The target was 60S ribosomal protein L30 from Cryptophyceae: METKKTKHVLDSFKTRLNLVIKNGRFSIGYKTTIKLLKKGKCKLVIIANNCLSYRRLELEYYAMLNKCPVNHFFGDNIHLGNICGKPFGSCCFGILDSGNVDVSTFFE

The starting nanobody, numbered sequentially along its chain, was: QVQLVESGGGSVQAGGSLRLSCAASGQTSSIKIMGWFRQAPGKEREGVAALNSDGSSTYYADSVKGRFTVSLDNAKNTVYLQMNSLKPEDTALYYCAAVNLPFVIQVTPKYFDYWGQGTQVTVSA

Modelled complex:
Amino acid sequence: METKKTKHVLDSFKTRLNLVIKNGRFSIGYKTTIKLLKKGKCKLVIIANNCLSYRRLELEYYAMLNKCPVNHFFGDNIHLGNICGKPFGSCCFGILDSGNVDVSTFFE
Amino acid sequence: QVQLVESGGGSVQAGGSLRLSCAASGQTSSIKIMGWFRQAPGKEREGVAALNSDGSSTYYADSVKGRFTVSLDNAKNTVYLQMNSLKPEDTALYYCAAVNLPFVIQVTPKYFDYWGQGTQVTVSA
């Protein structure tokens, strides 16, 4: 039972994220996400591991100022796009409104 | 099916260096991510550094960035943690960990399946 826990945890996260995409409000990409972070609109930001240093530091800075939690995703922009159901890569993803999903479940 | 064995821990004065090794054995071809965690007394286990199996992606906690370097020798299935400019705050039990996933949501214990027994690092002022 134990050896498959991490796959189940990952799949659960993907499922919750897909519900946000279907029923909530979100941003994909640096330009859109940083703009919304500066306005205090994001409830969570996910940053890919290969996000450029300048972009990552800026995203983190504005997330801190707006008390927005940051998920430092260990995967590249292609992996992040994949869990968001997109055929293209993205260095970051913002959640503005999680819809029927409690945003706190992304921190389990 | 995968065993991880850490070595290289010890005591050192602040400013010193240590190099940790973690040898993987068993069905190691399935491992996609390897990393280092640490747990200080009274604190939760935290991610320190990680890398994927092709060495193209690395992670470092902010508290160790610039001081620690993670590296991989694929031929020996061994991951290393070079720890420079050590501080008393780095004192902890250091664990090697691994997982058969191409990525993880965060470098936190819940995303890693295989664990070593840990090696103690003690940094005196």

Every structure and binding effect described here was inferred by computation, not observed in an experiment.

## Variant 1: L101Y/I105T/Y111F

We begin in the binder's CDR3 with L101Y/I105T/Y111F, whose predicted effect was strongly negative. In the starting design, our first baseline, L101 lay against target T6, Y111 against target V9, and I105 against the target's hydrophobic L10, F13 and F73. The variant could not be placed reliably, so we have no new contacts to compare. A polar threonine facing that hydrophobic patch was one possible cause.

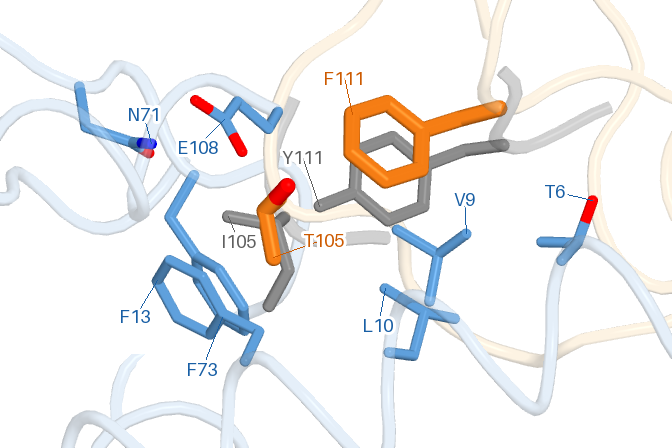
I105T and Y111F near target V9, L10, F13 and F73, with old side chains in gray, new ones in orange and target residues in blue. Only one of the repeated predictions is pictured each time, with dashes for its possible hydrogen bonds; the description keeps to bonds found in a majority of the models.

## Variant 2: I105T/D113E

I105T/D113E was a poorer predicted binder than the baseline. The smaller threonine still reached target F13 and F73 but let go of L10. Glutamate at binder position 113 exchanged a hydrogen bond to target T6 for one to the backbone of T3. Either change could have been costly.

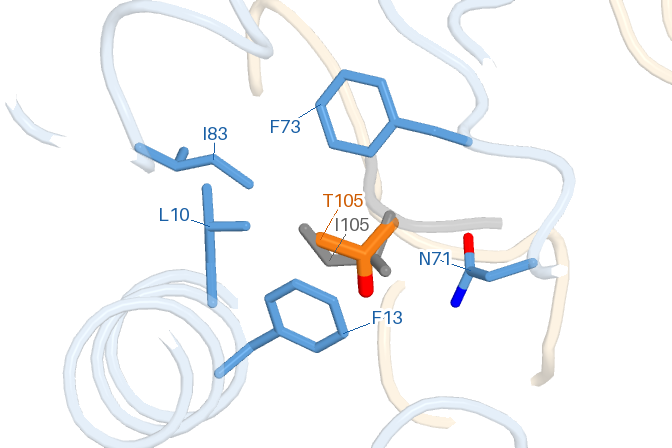
I105T beside target L10, F13 and F73.

## Variant 3: S57M/F103Y/I105F

S57M/F103Y/I105F was predicted to stabilize the complex and became the baseline. In CDR2, serine had touched only target F74, whereas methionine also reached N49, G75 and D76. Binder Y103 kept the phenylalanine's neighbors. Binder F105 added target K14 and I83, along with a backbone hydrogen bond to N71. Fuller coverage by the larger side chains at 57 and 105 was a plausible explanation, though no substitution was tested alone.

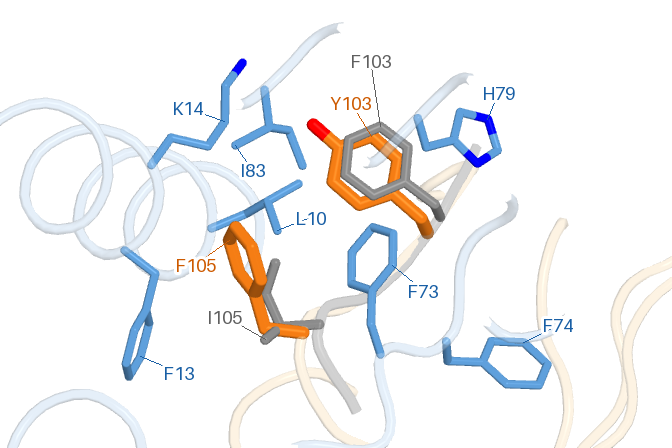
I105F and F103Y among target L10, F13, F73, H79 and I83.

## Variant 4: Q106L/F112Y/D113G

Q106L/F112Y/D113G was computed to be highly unfavorable. Leucine kept contact with target N71 and added F107, while binder position 112 only grazed the target with either ring. Glycine gave up the aspartate's hydrogen bond to target T6, and the bond from binder Y114 to target K4 also disappeared. Those losses, or a more flexible loop, may have contributed.

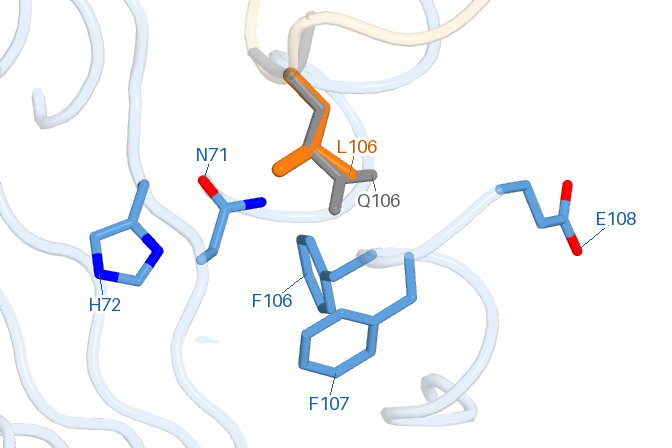
Q106L near target N71 and F107.

## Variant 5: A50M/Y111N

With A50M/Y111N, the predicted effect was about neutral, and the baseline stayed. Methionine rested on target F74, as alanine had. Asparagine largely surrendered the tyrosine's contacts with target V9 and L10, while binder F105 traded target L10 and K14 for N71 and F106. The ring at binder position 111 therefore looked dispensable.

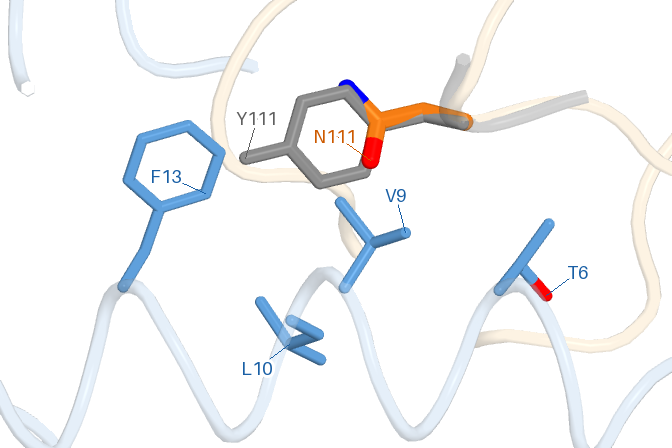
Y111N alongside target T6, V9 and L10.

## Variant 6: N100D/Y103F/Q106R

N100D/Y103F/Q106R was predicted to destabilize the complex. Binder position 100 had no lasting contact before or after, and position 103 kept its neighbors. Arginine actually gained a hydrogen bond to the backbone of target F107, so the substituted residues' contacts did not explain the result. Elsewhere, however, binder L101, F105 and Y114 lost their respective contacts with target L10, K14 and K4.

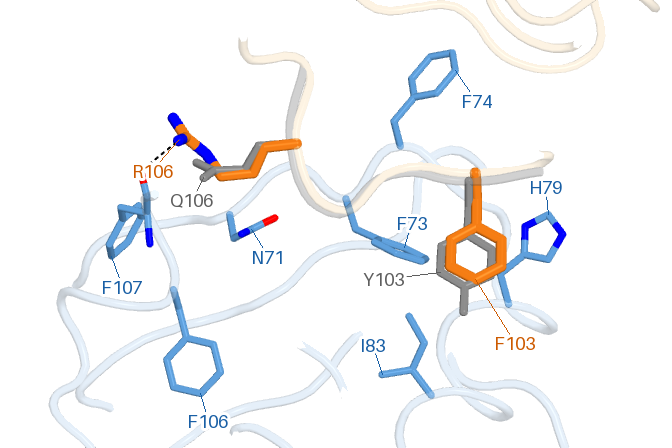
Y103F and Q106R with target N71, F73, H79 and F107.

## Variant 7: F105Y/V107T

The predicted effect of F105Y/V107T was negative. Notice that each substitution put a hydroxyl on a nonpolar side chain. Binder Y105 lost target K14 and the backbone hydrogen bond to N71, and T107 merely brushed target F74, where valine had sat snugly. Burying a hydroxyl without a partner costs energy, which may have mattered on these hydrophobic surfaces.

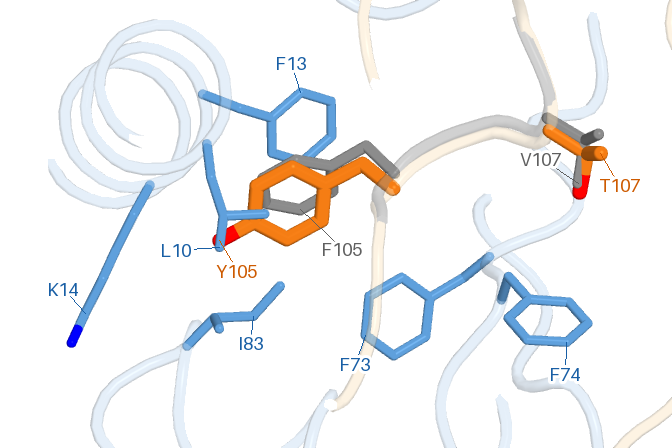
F105Y and V107T near target F13, K14, F73 and F74.

## Variant 8: Q106R/Y111S

Q106R/Y111S gave a better predicted binder, and both substitutions were carried forward. The long arginine kept target N71 and extended to F107. Serine withdrew from target V9 and L10, while binder F105 shifted from target L10 and K14 toward I46 and N71. The added reach and this repacking may have worked together, since arginine had brought no net gain in variant 6.

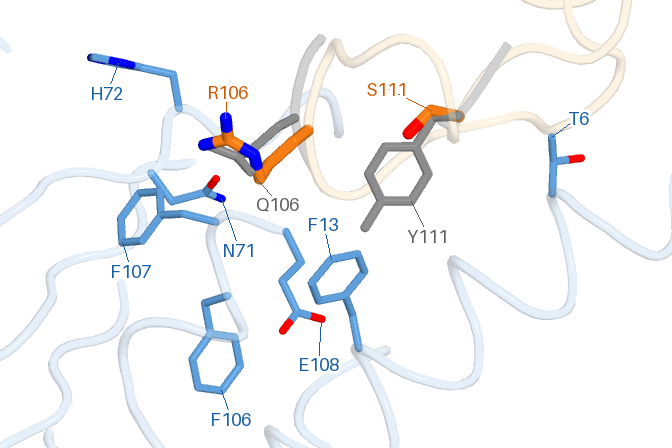
Q106R and Y111S with target T6, N71 and F107.

## Variant 9: L101Y/Y103F/V104I

Against the new baseline, L101Y/Y103F/V104I was computed to be unfavorable. At binder position 101, tyrosine touched target L10 instead of T6 and K7. Removing the hydroxyl at 103 removed a hydrogen bond that the baseline made to target K14. Binder I104 preserved valine's side-chain contact and backbone pairing with target F74. The visible losses thus lay along the target's N-terminal helical stretch, where binder N100 also left T3.

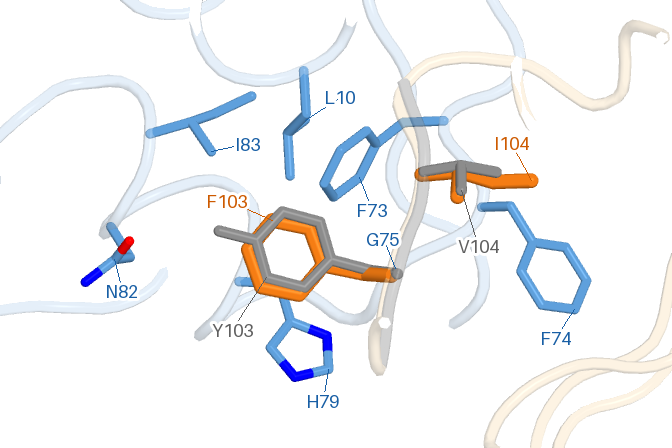
Y103F and V104I beside target F73, F74, H79 and I83.

## Variant 10: I33M/T58V

I33M/T58V, in CDR1 and CDR2, was a far poorer predicted binder. In the baseline, I33 leaned on target F74 and T58 made a backbone hydrogen bond to target N49. No dependable arrangement of the complex emerged for the variant. Valine can make the same backbone bonds as threonine, so the old contacts offered no clear explanation.

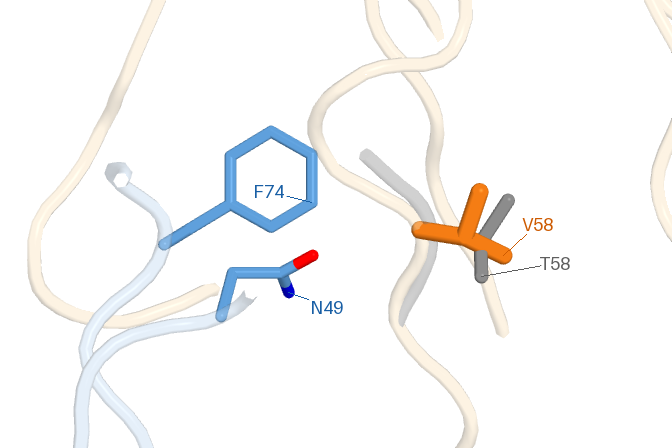
T58V near target N49 and F74, with the variant laid onto the baseline's pose.

## Variant 11: M57S/F105I

M57S/F105I restored two starting residues and was predicted to destabilize the complex greatly. Serine held on to target F74 but no longer reached N49 or G75. Isoleucine regained target L10 but lost I46, I83, F106 and N71, including the backbone hydrogen bond. This supported the value of binder M57 and F105 as a pair, without separating their contributions.

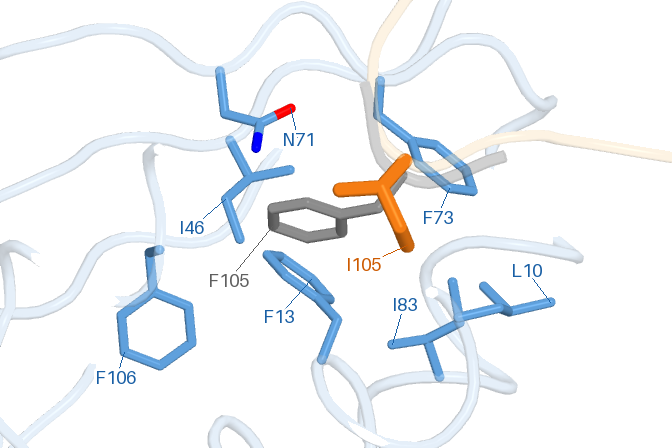
F105I among target F13, I46, N71, F73, I83 and F106.

## Variant 12: Y103F/T108S

For Y103F/T108S, the predicted effect was positive, making this the baseline. Binder F103 stayed against target L10, F73, H79 and I83, without the tyrosine's bond to K14. Binder position 108 made no persistent contact either way. Nearby, binder R106 gained a hydrogen bond to the backbone of target F106, and binder K110 met target E108. A subtle loop adjustment may have helped. Because Y103F also appeared in variants 6 and 9, we cannot simply credit phenylalanine.

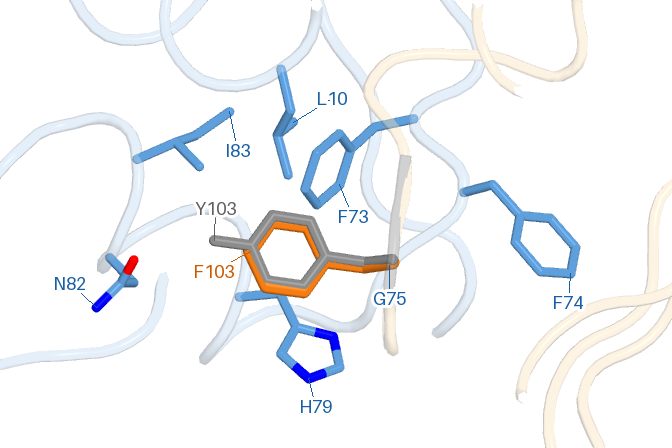
Y103F surrounded by target L10, F73, H79 and I83.

## Variant 13: F105L/F112L

F105L/F112L was computed to be very unfavorable. Binder L105 retained target F13 and the backbone bond to N71, and picked up L10 and F107, but lost I46, F73, I83 and F106. Binder R106 also lost hydrogen bonds to target N71 and F106. Position 112 remained at the fringe of the interface, so the missing ring at 105 was the likelier cause, although F112 might have supported the loop itself.

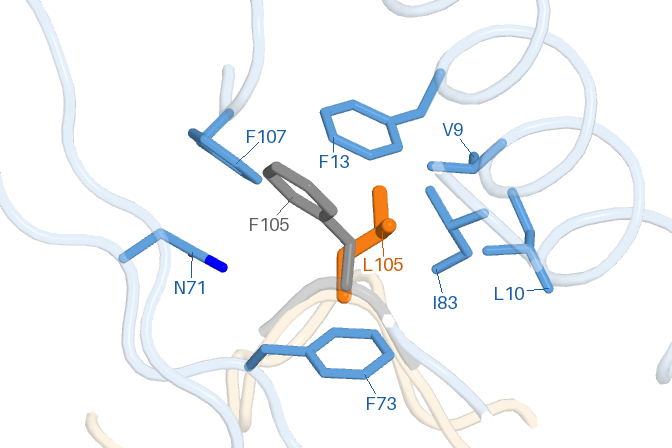
F105L near target L10, F13, F73, I83 and F107.

## Variant 14: M57S/F105I

M57S/F105I came up again, now on the updated baseline, and its predicted effect was strongly negative. Serine's reach shrank to target F74. Isoleucine sat against target V9, L10 and F13, away from I46, F73 and I83. This time the backbone hydrogen bond to target N71 survived, suggesting that it could not make up for lost side-chain packing.

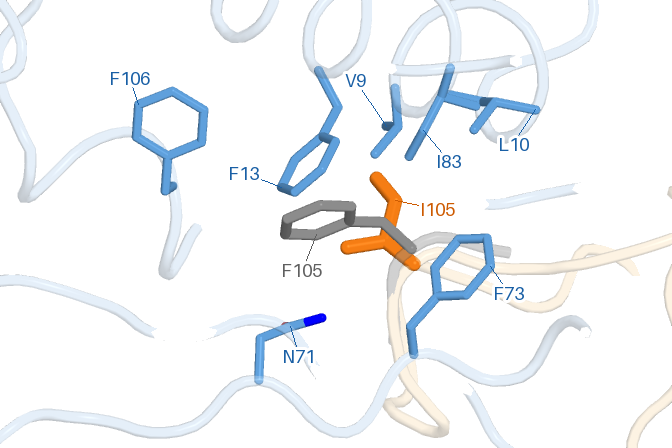
F105I with target V9, L10, F13, N71 and F73.

## Variant 15: A50P/F112W

A much poorer predicted binder came from A50P/F112W. Binder A50 had touched target F74, and F112 had only skimmed target T6. The variant had no trustworthy bound structure. Proline may have distorted the backbone at the base of CDR2, or tryptophan may have crowded CDR3, but both ideas remained conjecture.

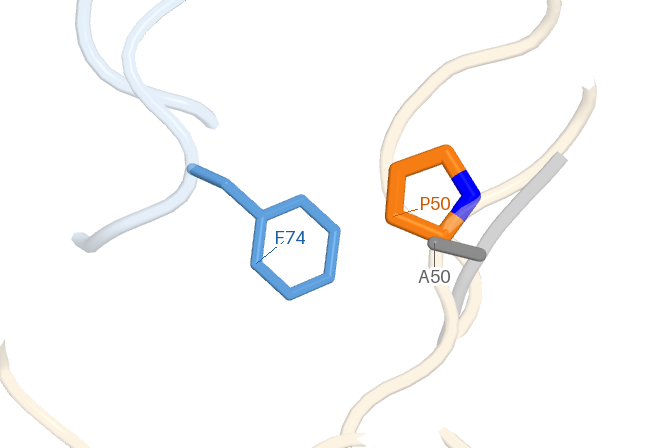
A50P beside target F74, with the variant superimposed on the baseline's pose.

## Variant 16: F105T/S111N

F105T/S111N was predicted to destabilize the complex. Threonine contacted only target L10 and F13 and lost the backbone bond to N71, while binder R106 lost its bonds to target N71 and F106. Asparagine at 111, like serine, made only glancing contact. Most likely, a small polar residue could not fill the space that phenylalanine had occupied.

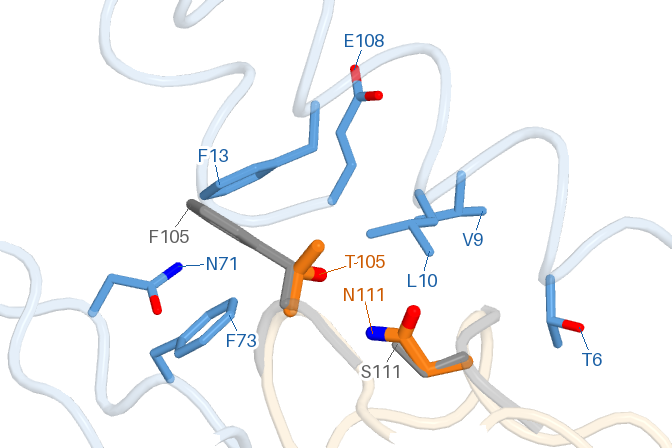
F105T and S111N near target V9, L10, F13 and N71.

## Variant 17: I33L/D113G

I33L/D113G left predicted binding essentially unchanged and was not kept. Leucine preserved the contact with target F74. Glycine lost the hydrogen bond to target T6, but binder N100 gained one to target T3, and binder L101 and K110 reached target L10 and V9, respectively. These gains may have compensated, which cautions us against blaming variant 4 on D113G alone.

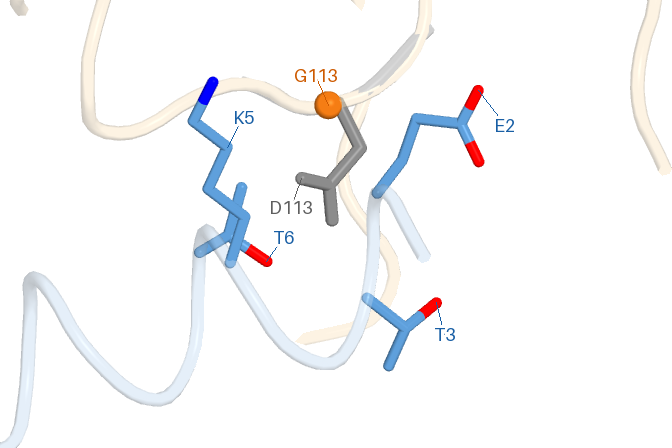
D113G alongside target E2, T3 and T6.

## Variant 18: P102G/F105Y/D113L

P102G/F105Y/D113L was computed to be strongly unfavorable. Binder Y105 kept the backbone bond to target N71 but lost F73 and I83. Leucine at 113 lay against target E2, T3 and T6 without the aspartate's hydrogen bond. Binder position 102 hardly met target H79 in either form, though replacing rigid proline with glycine could have loosened CDR3. As in variant 7, the hydroxyl at 105 was a suspect.

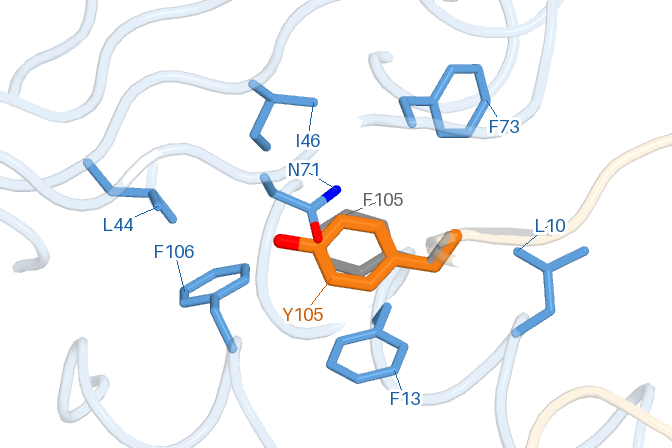
F105Y among target F13, I46, N71, F73 and F106.

## What the predictions favored

The best design overall was variant 12, a far better predicted binder than the start, carrying S57M/I105F/Q106R/T108S/Y111S: QVQLVESGGGSVQAGGSLRLSCAASGQTSSIKIMGWFRQAPGKEREGVAALNSDGSMTYYADSVKGRFTVSLDNAKNTVYLQMNSLKPEDTALYYCAAVNLPFVFRVSPKSFDYWGQGTQVTVSA

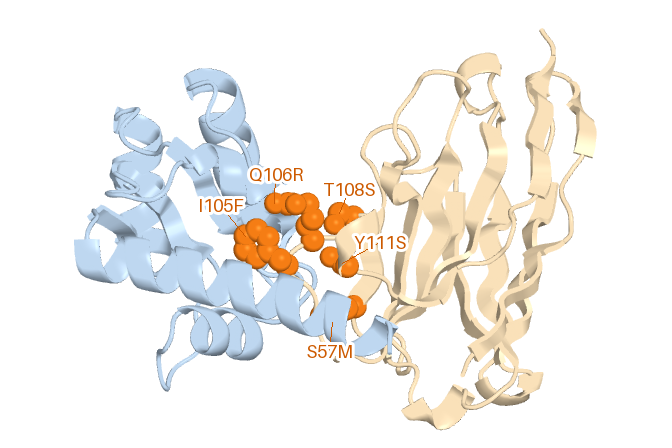
The whole final complex, with the target in pale blue, the binder in pale orange and side chains that differ from the start as orange spheres.

So what did this target want? Above all, the predictions favored aromatic rings in CDR3 against its hydrophobic surface. Binder F103 covered target L10, F73, H79 and I83, where tyrosine also fitted. Binder F105 spanned target F13, I46, F73, I83 and F106. Every variant that replaced F105, whether with a smaller residue or with tyrosine, was a poorer predicted binder, although each carried other substitutions too.

The other focus was target F74, surrounded by binder I33, A50, M57, Y59, V104 and V107. Here the predictions favored largely nonpolar side chains, with methionine at 57 long enough to reach the neighboring loops. Backbone hydrogen bonds from binder T58, V104 and F105 accompanied this packing. At the edge, a long polar arginine at binder position 106 bonded to target N71 and the C-terminal backbone, while position 111 could be small and the hydrogen bond from D113 appeared replaceable.

The predictions argued against shrinking binder positions 57 and 105 together or placing hydroxyls at 105 and 107. More tentatively, they discouraged changes that alter backbone freedom, such as introducing proline at 50 or removing it at 102.